# Mutational analysis of a minibinder against a lytic transglycosylase

The target is a lytic transglycosylase from Gammaproteobacteria, or possibly one domain of it. Its binding site combines β-strands bearing both hydrophobic and polar side chains with loops, one of them rich in aromatic residues. The binder is a helical protein of 85 residues. All structures and outcomes here are computed, and none has been tested experimentally.

Target sequence: MNKFNYFYCKSWFWSKKRPTEMWSEEQARQAHDECRTYTVLVNDRERPYAVIDVAGSTRFVGVTFLDDLLRESLSYHFKEVELGKLFLSMATHRYFDGDKDQVKLGNSYIFNESGQLIIRKQSFNPQSLAEVNSSTDVSGNYDKYPNFGEYDYLLKVER

Starting design: MDDKEFLKLLKKLKAENISEFIKEIKEIINNYDEETREKIIEFLEAFDITGDVNFDELRPYLVFKISQLPDEVKKVVKKILEKNV

Predicted structure:
């Protein structure tokens, strides 16, 4: 048995912290098979552990982990770089001030396949941005594009 | 509206025109109901996170956010993008 339970929706409404429209497994499977966008809610329909956006038509898979207040604490952006192969192009960790929804600080790690790494530290209120260019081994940034219902390997917190 | 078309337009959007593009989007936001306004805000917040739309690795995320907009909004976003490229 998987450690995770999956529910499906058309999309997650981030500002309202709820799904826009709940979908059946069959609706989501049809969207997946047709390379249309659908969203996976991990473990709970109303308070998901994570939200996975599967957007075959835009060559994007997004994984967002939610904290106890359903705020976007950690996100992974994958792009499909060839059929069936994802590359982690961005990871963002967000910090919040107390119980507020406004992001206080965001740390982003932006990768390309040639091993470039851009580290962005972004502050809000007031806004500022600092960038550092570096290089890193990106061999661990690749994952398989998900088959329908098979998302557990995308939910790794250690990346 | 074609996601590939938005990808091409975002590649052409110059950094110097990003603030004007965002300003024009903000000017139309009040023409829409609350649910639609919130989706437009989510798209604008994606710009805040990505910073530079010319970065190849980040454009698929922005196109994904555009794809979440109602079709009538996508038409307007397309026109504003075309004006600023």
């Amino acid at each position: 048995m998987n450690k995770f339970n999956y529910f499906y929706c058309k999309s997650w409404f981030w500002s309202k912290k709820r799904p826009t429209e709940m979908w059946s497994e069959e609706q989501a499977r049809q969207a997946h098979d047709e390379c249309r966008t659908y969203t996976v809610l991990v473990n709970d329909r109303e308070r998901p552990y994570a939200v996975i956006d599967v957007a075959g038509s835009t060559r994007f898979v997004g994984v967002t982990f939610l904290d106890d207040l359903l705020r976007e604490s950690l996100s992974y952006h994958f792009k499909e770089v060839e059929l069936g192969k994802l590359f982690l192009s961005m990871a963002t960790h967000r910090y919040f001030d107390g119980d507020k929804d406004q992001v206080k600080l965001g740390n982003s790690y932006i990768f390309n396949e040639s091993g470039q790494l851009i580290i962005r530290k972004q502050s809000f209120n007031p806004q500022s941005l600092a960038e550092v260019n570096s290089s890193t081994d990106v061999s661990g940034n690749y994952d398989k594009y998900p088959n329908f219902g098979e998302y557990d390997y995308l939910l790794k917190v250690e990346r | 509206m074609d996601d590939k078309e938005f990808l091409k337009l975002l590649k052409k959007l110059k950094a110097e025109n990003i603030s004007e593009f965002i300003k024009e989007i903000k000017e139309i936001i009040n023409n829409y109901d609350e649910e639609t306004r919130e989706k437009i805000i989510e798209f604008l917040e994606a710009f805040d996170i990505t910073g530079d739309v010319n970065f190849d690795e980040l454009r698929p995320y922005l196109v994904f956010k555009i794809s979440q907009l109602p079709d009538e909004v996508k038409k307007v976003v397309k026109k504003i993008l075309e004006k600023n490229v």

Initially, binder helix 3 meets the target loop from F13 to K16, while helix 4 lies against strand residues including target F60, H77 and M90. Each variant is built on and compared with the baseline, the best design at that point. Residues belong to the binder unless marked as the target's.

## D56N/Q68I

In helix 4, D56 only grazes target K79, and Q68 grazes target S11 and T37. The variant scores about level with the baseline and is not kept. N56 stays in marginal contact and I68 has no consistent partner, suggesting that neither original residue contributes much in this pose.

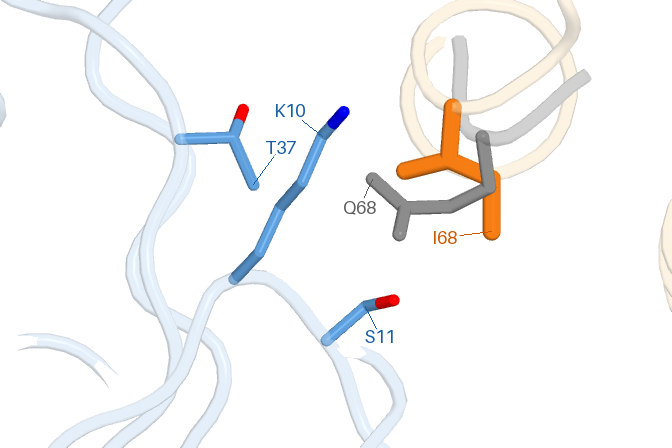
Q68I near target K10, S11 and T37, with the old side chain gray, the new one orange and target residues blue. The close-ups each come from a single predicted structure, whose polar contacts are dashed; the text follows the consensus of the predictions, so the two can differ.

## E57D

E57, in helix 4, rests against target K79, S89 and N112, and its backbone hydrogen-bonds to that serine. Predicted affinity falls with aspartate. The variant has no reliable pose to inspect, but since the charge is unchanged, the shorter reach is a plausible cause.

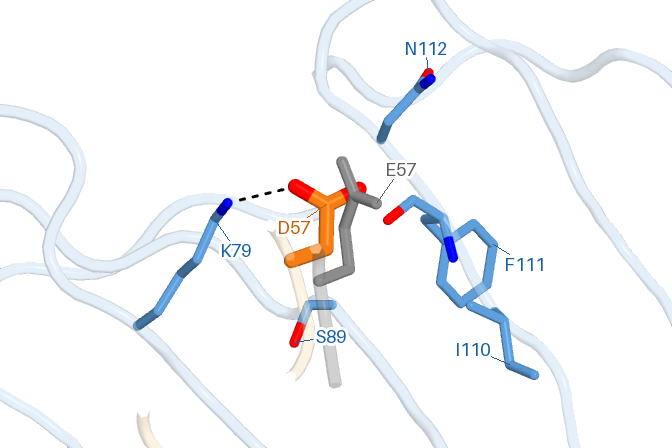
E57D beside target K79, S89 and N112.

## L58I/K65G

In helix 4, L58 contacts target M90 and I110, while K65 brushes target W14. This pair scores far below the baseline and cannot be placed with confidence. Isoleucine's branch near the backbone may fit poorly, or glycine may destabilize the helix.

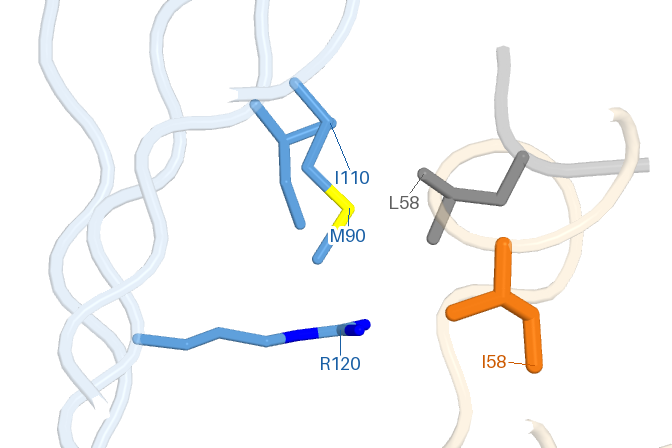
L58I laid onto the earlier pose, with target M90, I110 and R120.

## I49W

I49, at the end of helix 3, lies against target M90. With tryptophan, predicted affinity rises, and the variant becomes the baseline. W49 reaches target T92, R94, V103, G106, Q122 and F124, and its backbone hydrogen-bonds to target R120. The broad indole ring probably covers strand surface that isoleucine cannot reach, outweighing a lost salt bridge between E34 and target K16.

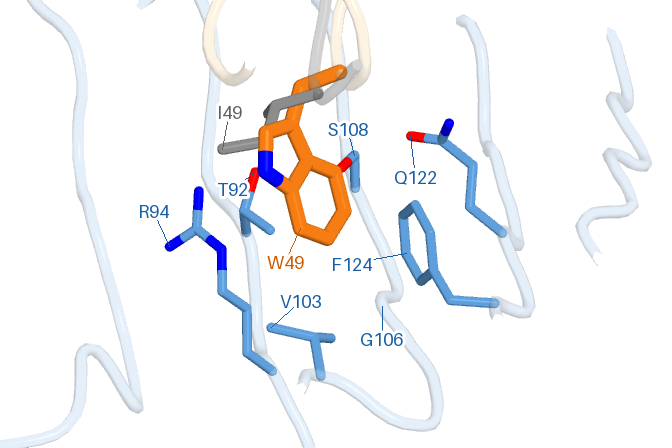
I49W among target T92, R94, V103, G106, Q122 and F124.

## Y61H

Y61, in helix 4, sits against target F60 and H77. The histidine variant scores below the baseline. H61 keeps both partners, although E42 loses its hydrogen bond to the backbone of target S15. The local contacts do not explain the result, but a smaller, more polar ring may cover this aromatic patch less well.

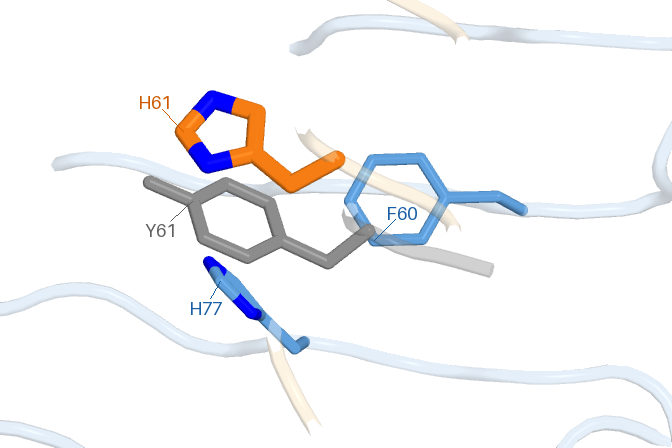
Y61H with target F60 and H77.

## E38L

E38, in helix 3, touches target F13, hydrogen-bonds to target S15 and forms a salt bridge with target K16. Leucine lowers predicted affinity. It touches the same residues without the polar bonds, and D3 loses contact with target S57 and T58. E34 regains its salt bridge to target K16, apparently too little to replace a carboxylate at position 38.

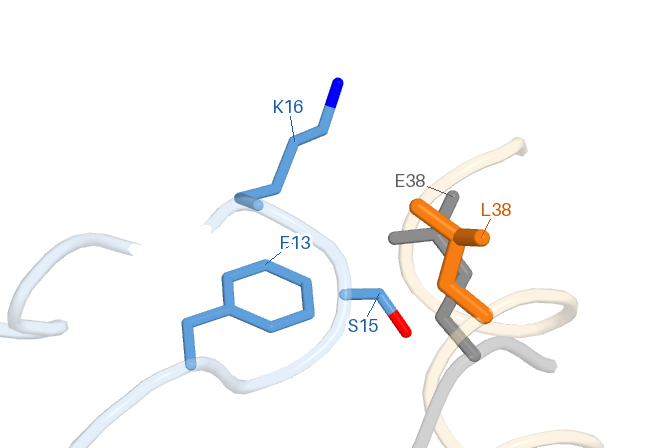
E38L beside target F13, S15 and K16.

## N54T/P60A

Both positions are in helix 4, where N54 has no stable target contact and P60 touches target K79. The variant scores above the baseline, and both mutations are carried forward.

Their own contacts are unchanged, but the D48 backbone gains a hydrogen bond to target R120, and F55 meets target F111 and Q116. Replacing proline restores a backbone NH and may let the helix settle better, though a contribution from T54 cannot be excluded.

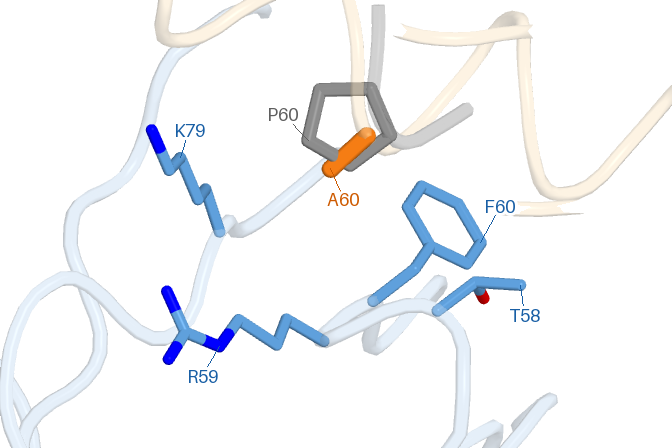
P60A near target T58, R59, F60 and K79.

## T50V/F64L

T50, in the loop after helix 3, contacts target M90, and F64, in helix 4, covers target D53, A55 and F60. Predicted affinity rises sharply, making this variant the baseline.

Both new residues touch less: V50 skims target R120, and L64 retains only target D53. Elsewhere, E42 gains a hydrogen bond to target S15, V53 moves from target I110 to target E131, and T54 meets target R120. D48 loses its backbone bond to that arginine, while D52 no longer lies near the like charge of target E131. The benefit may therefore come from a reseated interface with less repulsion, and neither mutation can be credited alone.

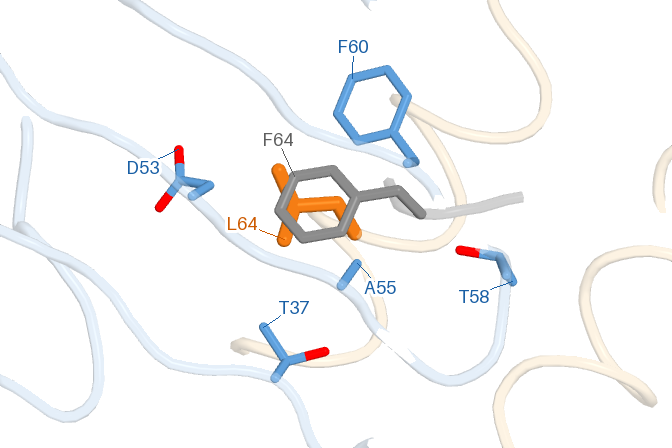
F64L with target T37, D53, A55 and F60.

## D48N/E57D

The backbone of D48, in helix 3, now hydrogen-bonds to target Q122. E57 forms a salt bridge with target K79, hydrogen-bonds to target S89 and touches target M90. The variant scores below the baseline. N48 keeps its bond and adds target F124, whereas D57 keeps the serine bond but loses the salt bridge and methionine contact. As with E57D alone, insufficient reach seems likely.

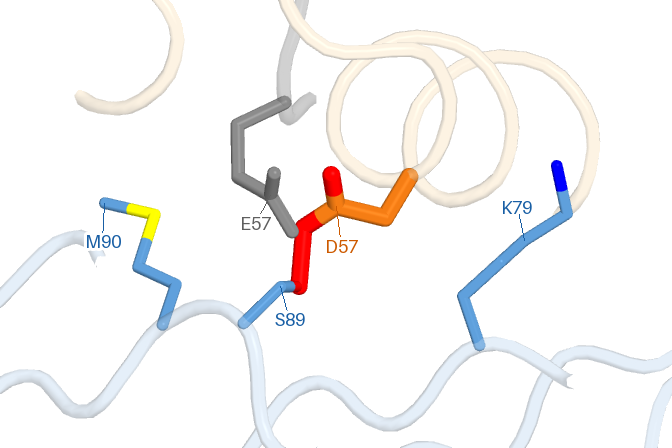
E57D with target K79, S89 and M90, the old binder laid onto the new pose.

## E38L/L58E

E38 makes polar bonds to target S15 and K16, and L58 leans on target M90. Predicted affinity falls when both change. L38 again touches the loop without those bonds, while E58 keeps the methionine contact and hydrogen-bonds to target H77. Because E38L is unfavorable by itself, the effect of L58E remains uncertain.

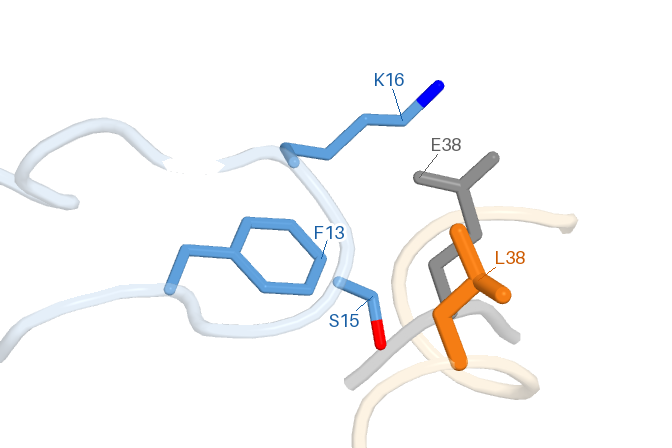
E38L alongside target F13, S15 and K16.

## D3W/L64V

D3, in helix 1, hydrogen-bonds to target S57, and L64 touches target D53. Predicted affinity falls steeply, and no dependable pose emerges. Tryptophan may be too bulky for the small polar contact, or valine may be too short and less suited to a helix. The two effects cannot be separated.

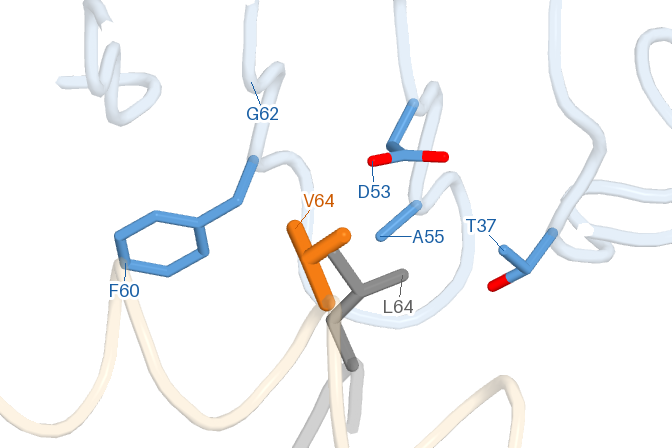
L64V near target T37, D53, A55 and F60.

## V53M

V53, in the loop before helix 4, contacts target I118 and E131. The methionine variant scores below the baseline. M53 finds no lasting partner, T54 leaves target R120, and E57 loses its polar bonds to target K79 and S89. Compact valine may help position both the loop and the adjoining helix.

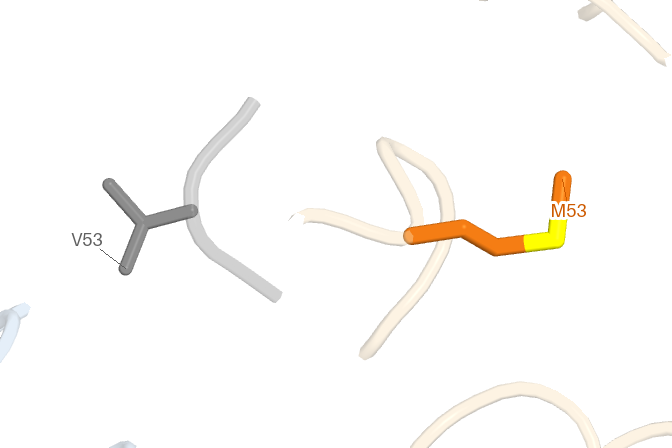
V53M, the old binder laid onto the new pose, with no target residue near enough to draw.

## K4Y/Y61H

K4, in helix 1, lightly touches target S57, while Y61 engages target F60 and H77. The result lies far below the baseline, with an uncertain pose. Y61H probably contributes, given its earlier result, but the larger drop could reflect either K4Y or the changed baseline.

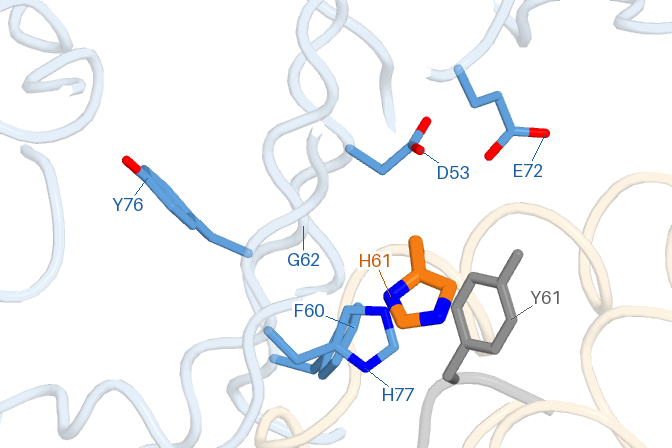
Y61H laid onto the earlier pose, with target residues including F60, Y76 and H77.

## L58V

L58, which contacts target M90, is here changed alone. Predicted affinity falls sharply. V58 makes only glancing contact with target H77 and M90, E57 packs less closely against target S89, and Q68 loses a hydrogen bond to target D53. A short side chain branched near the backbone seems to seat helix 4 poorly, consistent with L58I/K65G.

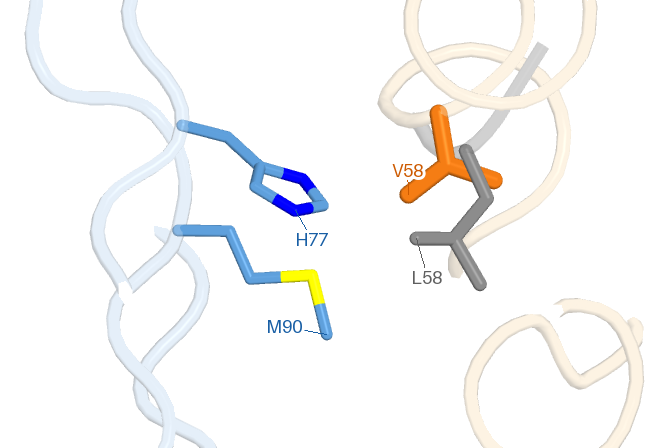
L58V beside target H77 and M90.

## L58M/A60I

Within helix 4, L58 touches target M90 and A60 now touches target F60. The variant scores far below the baseline. Both new residues keep these partners, but V53 leaves target I118 and E131, and E57 loses its hydrogen bond to target S89. Added length at position 58 or bulk at position 60 may displace the helix.

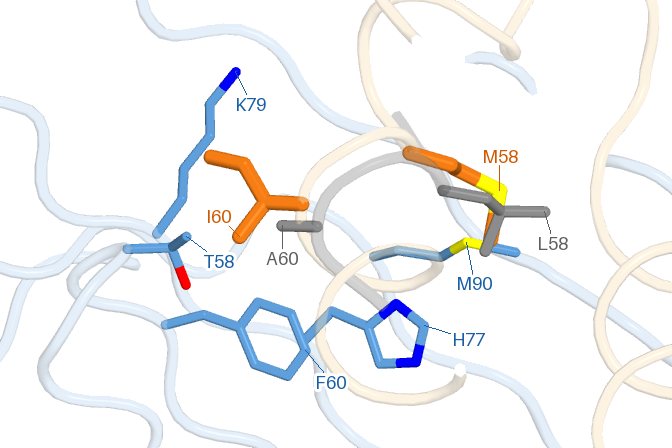
L58M/A60I with target T58, F60, H77, K79 and M90.

## E42V

E42, in helix 3, lies against target F13 and W14, hydrogen-bonding to the backbone of target W14 and S15 and to the serine's side chain. Valine brings a large fall in predicted affinity. V42 scarcely reaches target W14, and D48, V53 and T54 also lose contacts. The glutamate probably anchors the binder to this loop through bonds that a hydrocarbon side chain cannot form.

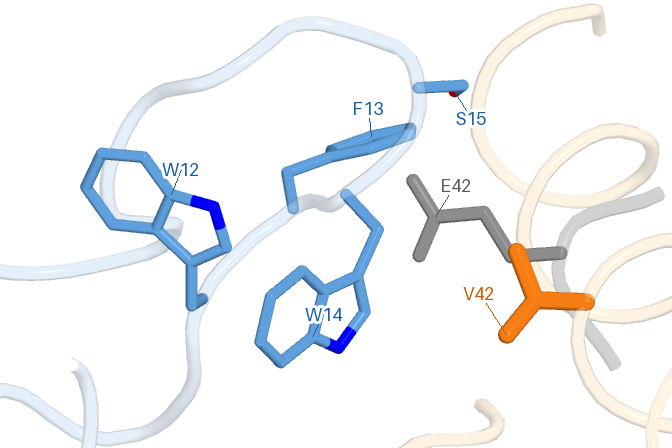
E42V beside target W12, F13, W14 and S15.

## E35D/K65S

E35, in helix 3, rests on target F13, and K65, in helix 4, is at the fringe of target W14. The variant scores far below the baseline, with no trustworthy pose to explain why. Both replacements are shorter and less favorable in helices, so lost packing or weaker helices are possible causes.

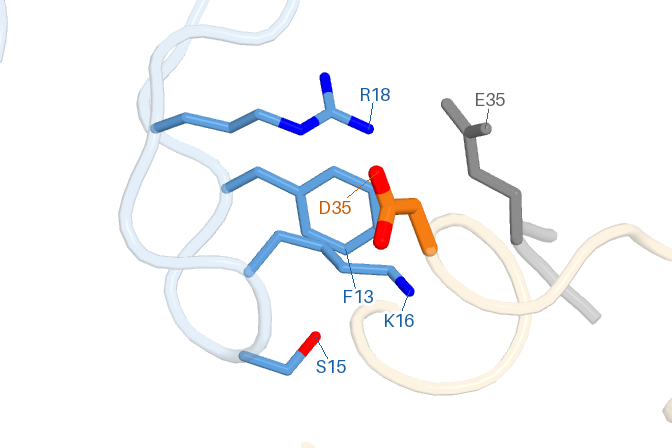
E35D laid onto the earlier pose, with target F13, S15, K16 and R18.

## K39F/Y61L

K39, in helix 3, contacts target F13, and Y61 contacts target F60 and H77. Predicted affinity falls markedly. F39 adds target T20, but L61 loses target F60, L58 separates from target M90, and V53 and T54 lose contacts. Removing the aromatic ring at position 61 is a plausible cause, although K39F may share responsibility.

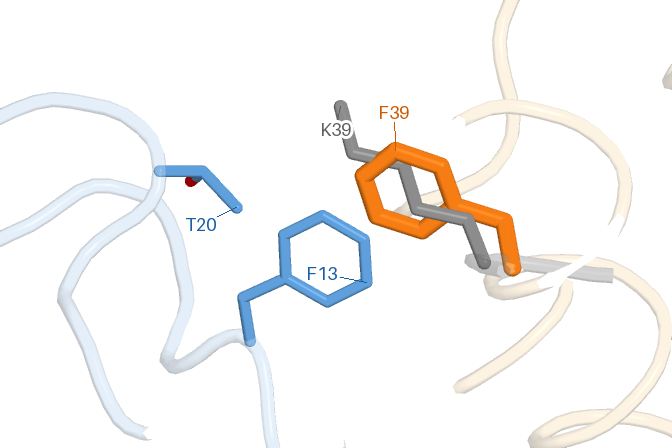
K39F with target F13 and T20.

## The final design: I49W/T50V/N54T/P60A/F64L

The best design is the baseline established by T50V/F64L. It scores far above the starting design, and its interface is predicted with confidence.

Final sequence: MDDKEFLKLLKKLKAENISEFIKEIKEIINNYDEETREKIIEFLEAFDWVGDVTFDELRAYLVLKISQLPDEVKKVVKKILEKNV

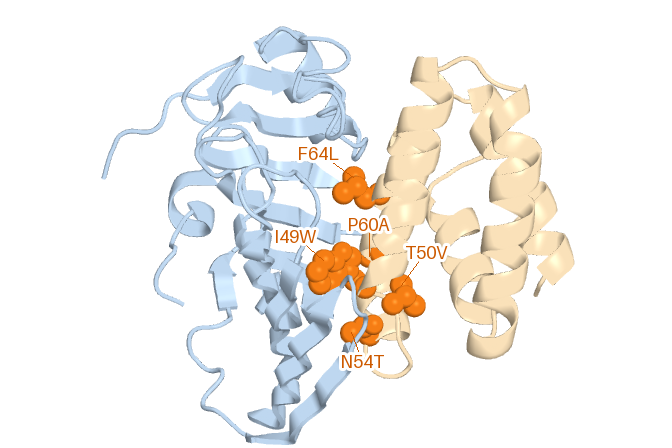
The final complex, with the target pale blue, the binder pale orange and side chains that differ from the start as orange spheres.

## What the target asks of a binder

At the target loop from F13 to K16, the predictions favor glutamates at binder positions 38 and 42, which combine packing with polar bonds. On the strands, they favor a large aromatic at 49, reaching target V103 and F124, and compact valine at 53. Helix 4 does best with glutamate at 57 for target K79 and S89, leucine at 58 for target M90, and tyrosine at 61 for target F60 and H77. T54 with A60, and V50 with L64, are favored as pairs, their individual contributions unresolved.

The predictions argue against hydrophobic replacements at 38 and 42, shorter side chains at 57 and 58, methionine at 53 and smaller residues at 61. Because many outcomes coincide with changes away from the mutated site, they also favor judging each side chain by how the whole interface settles around it.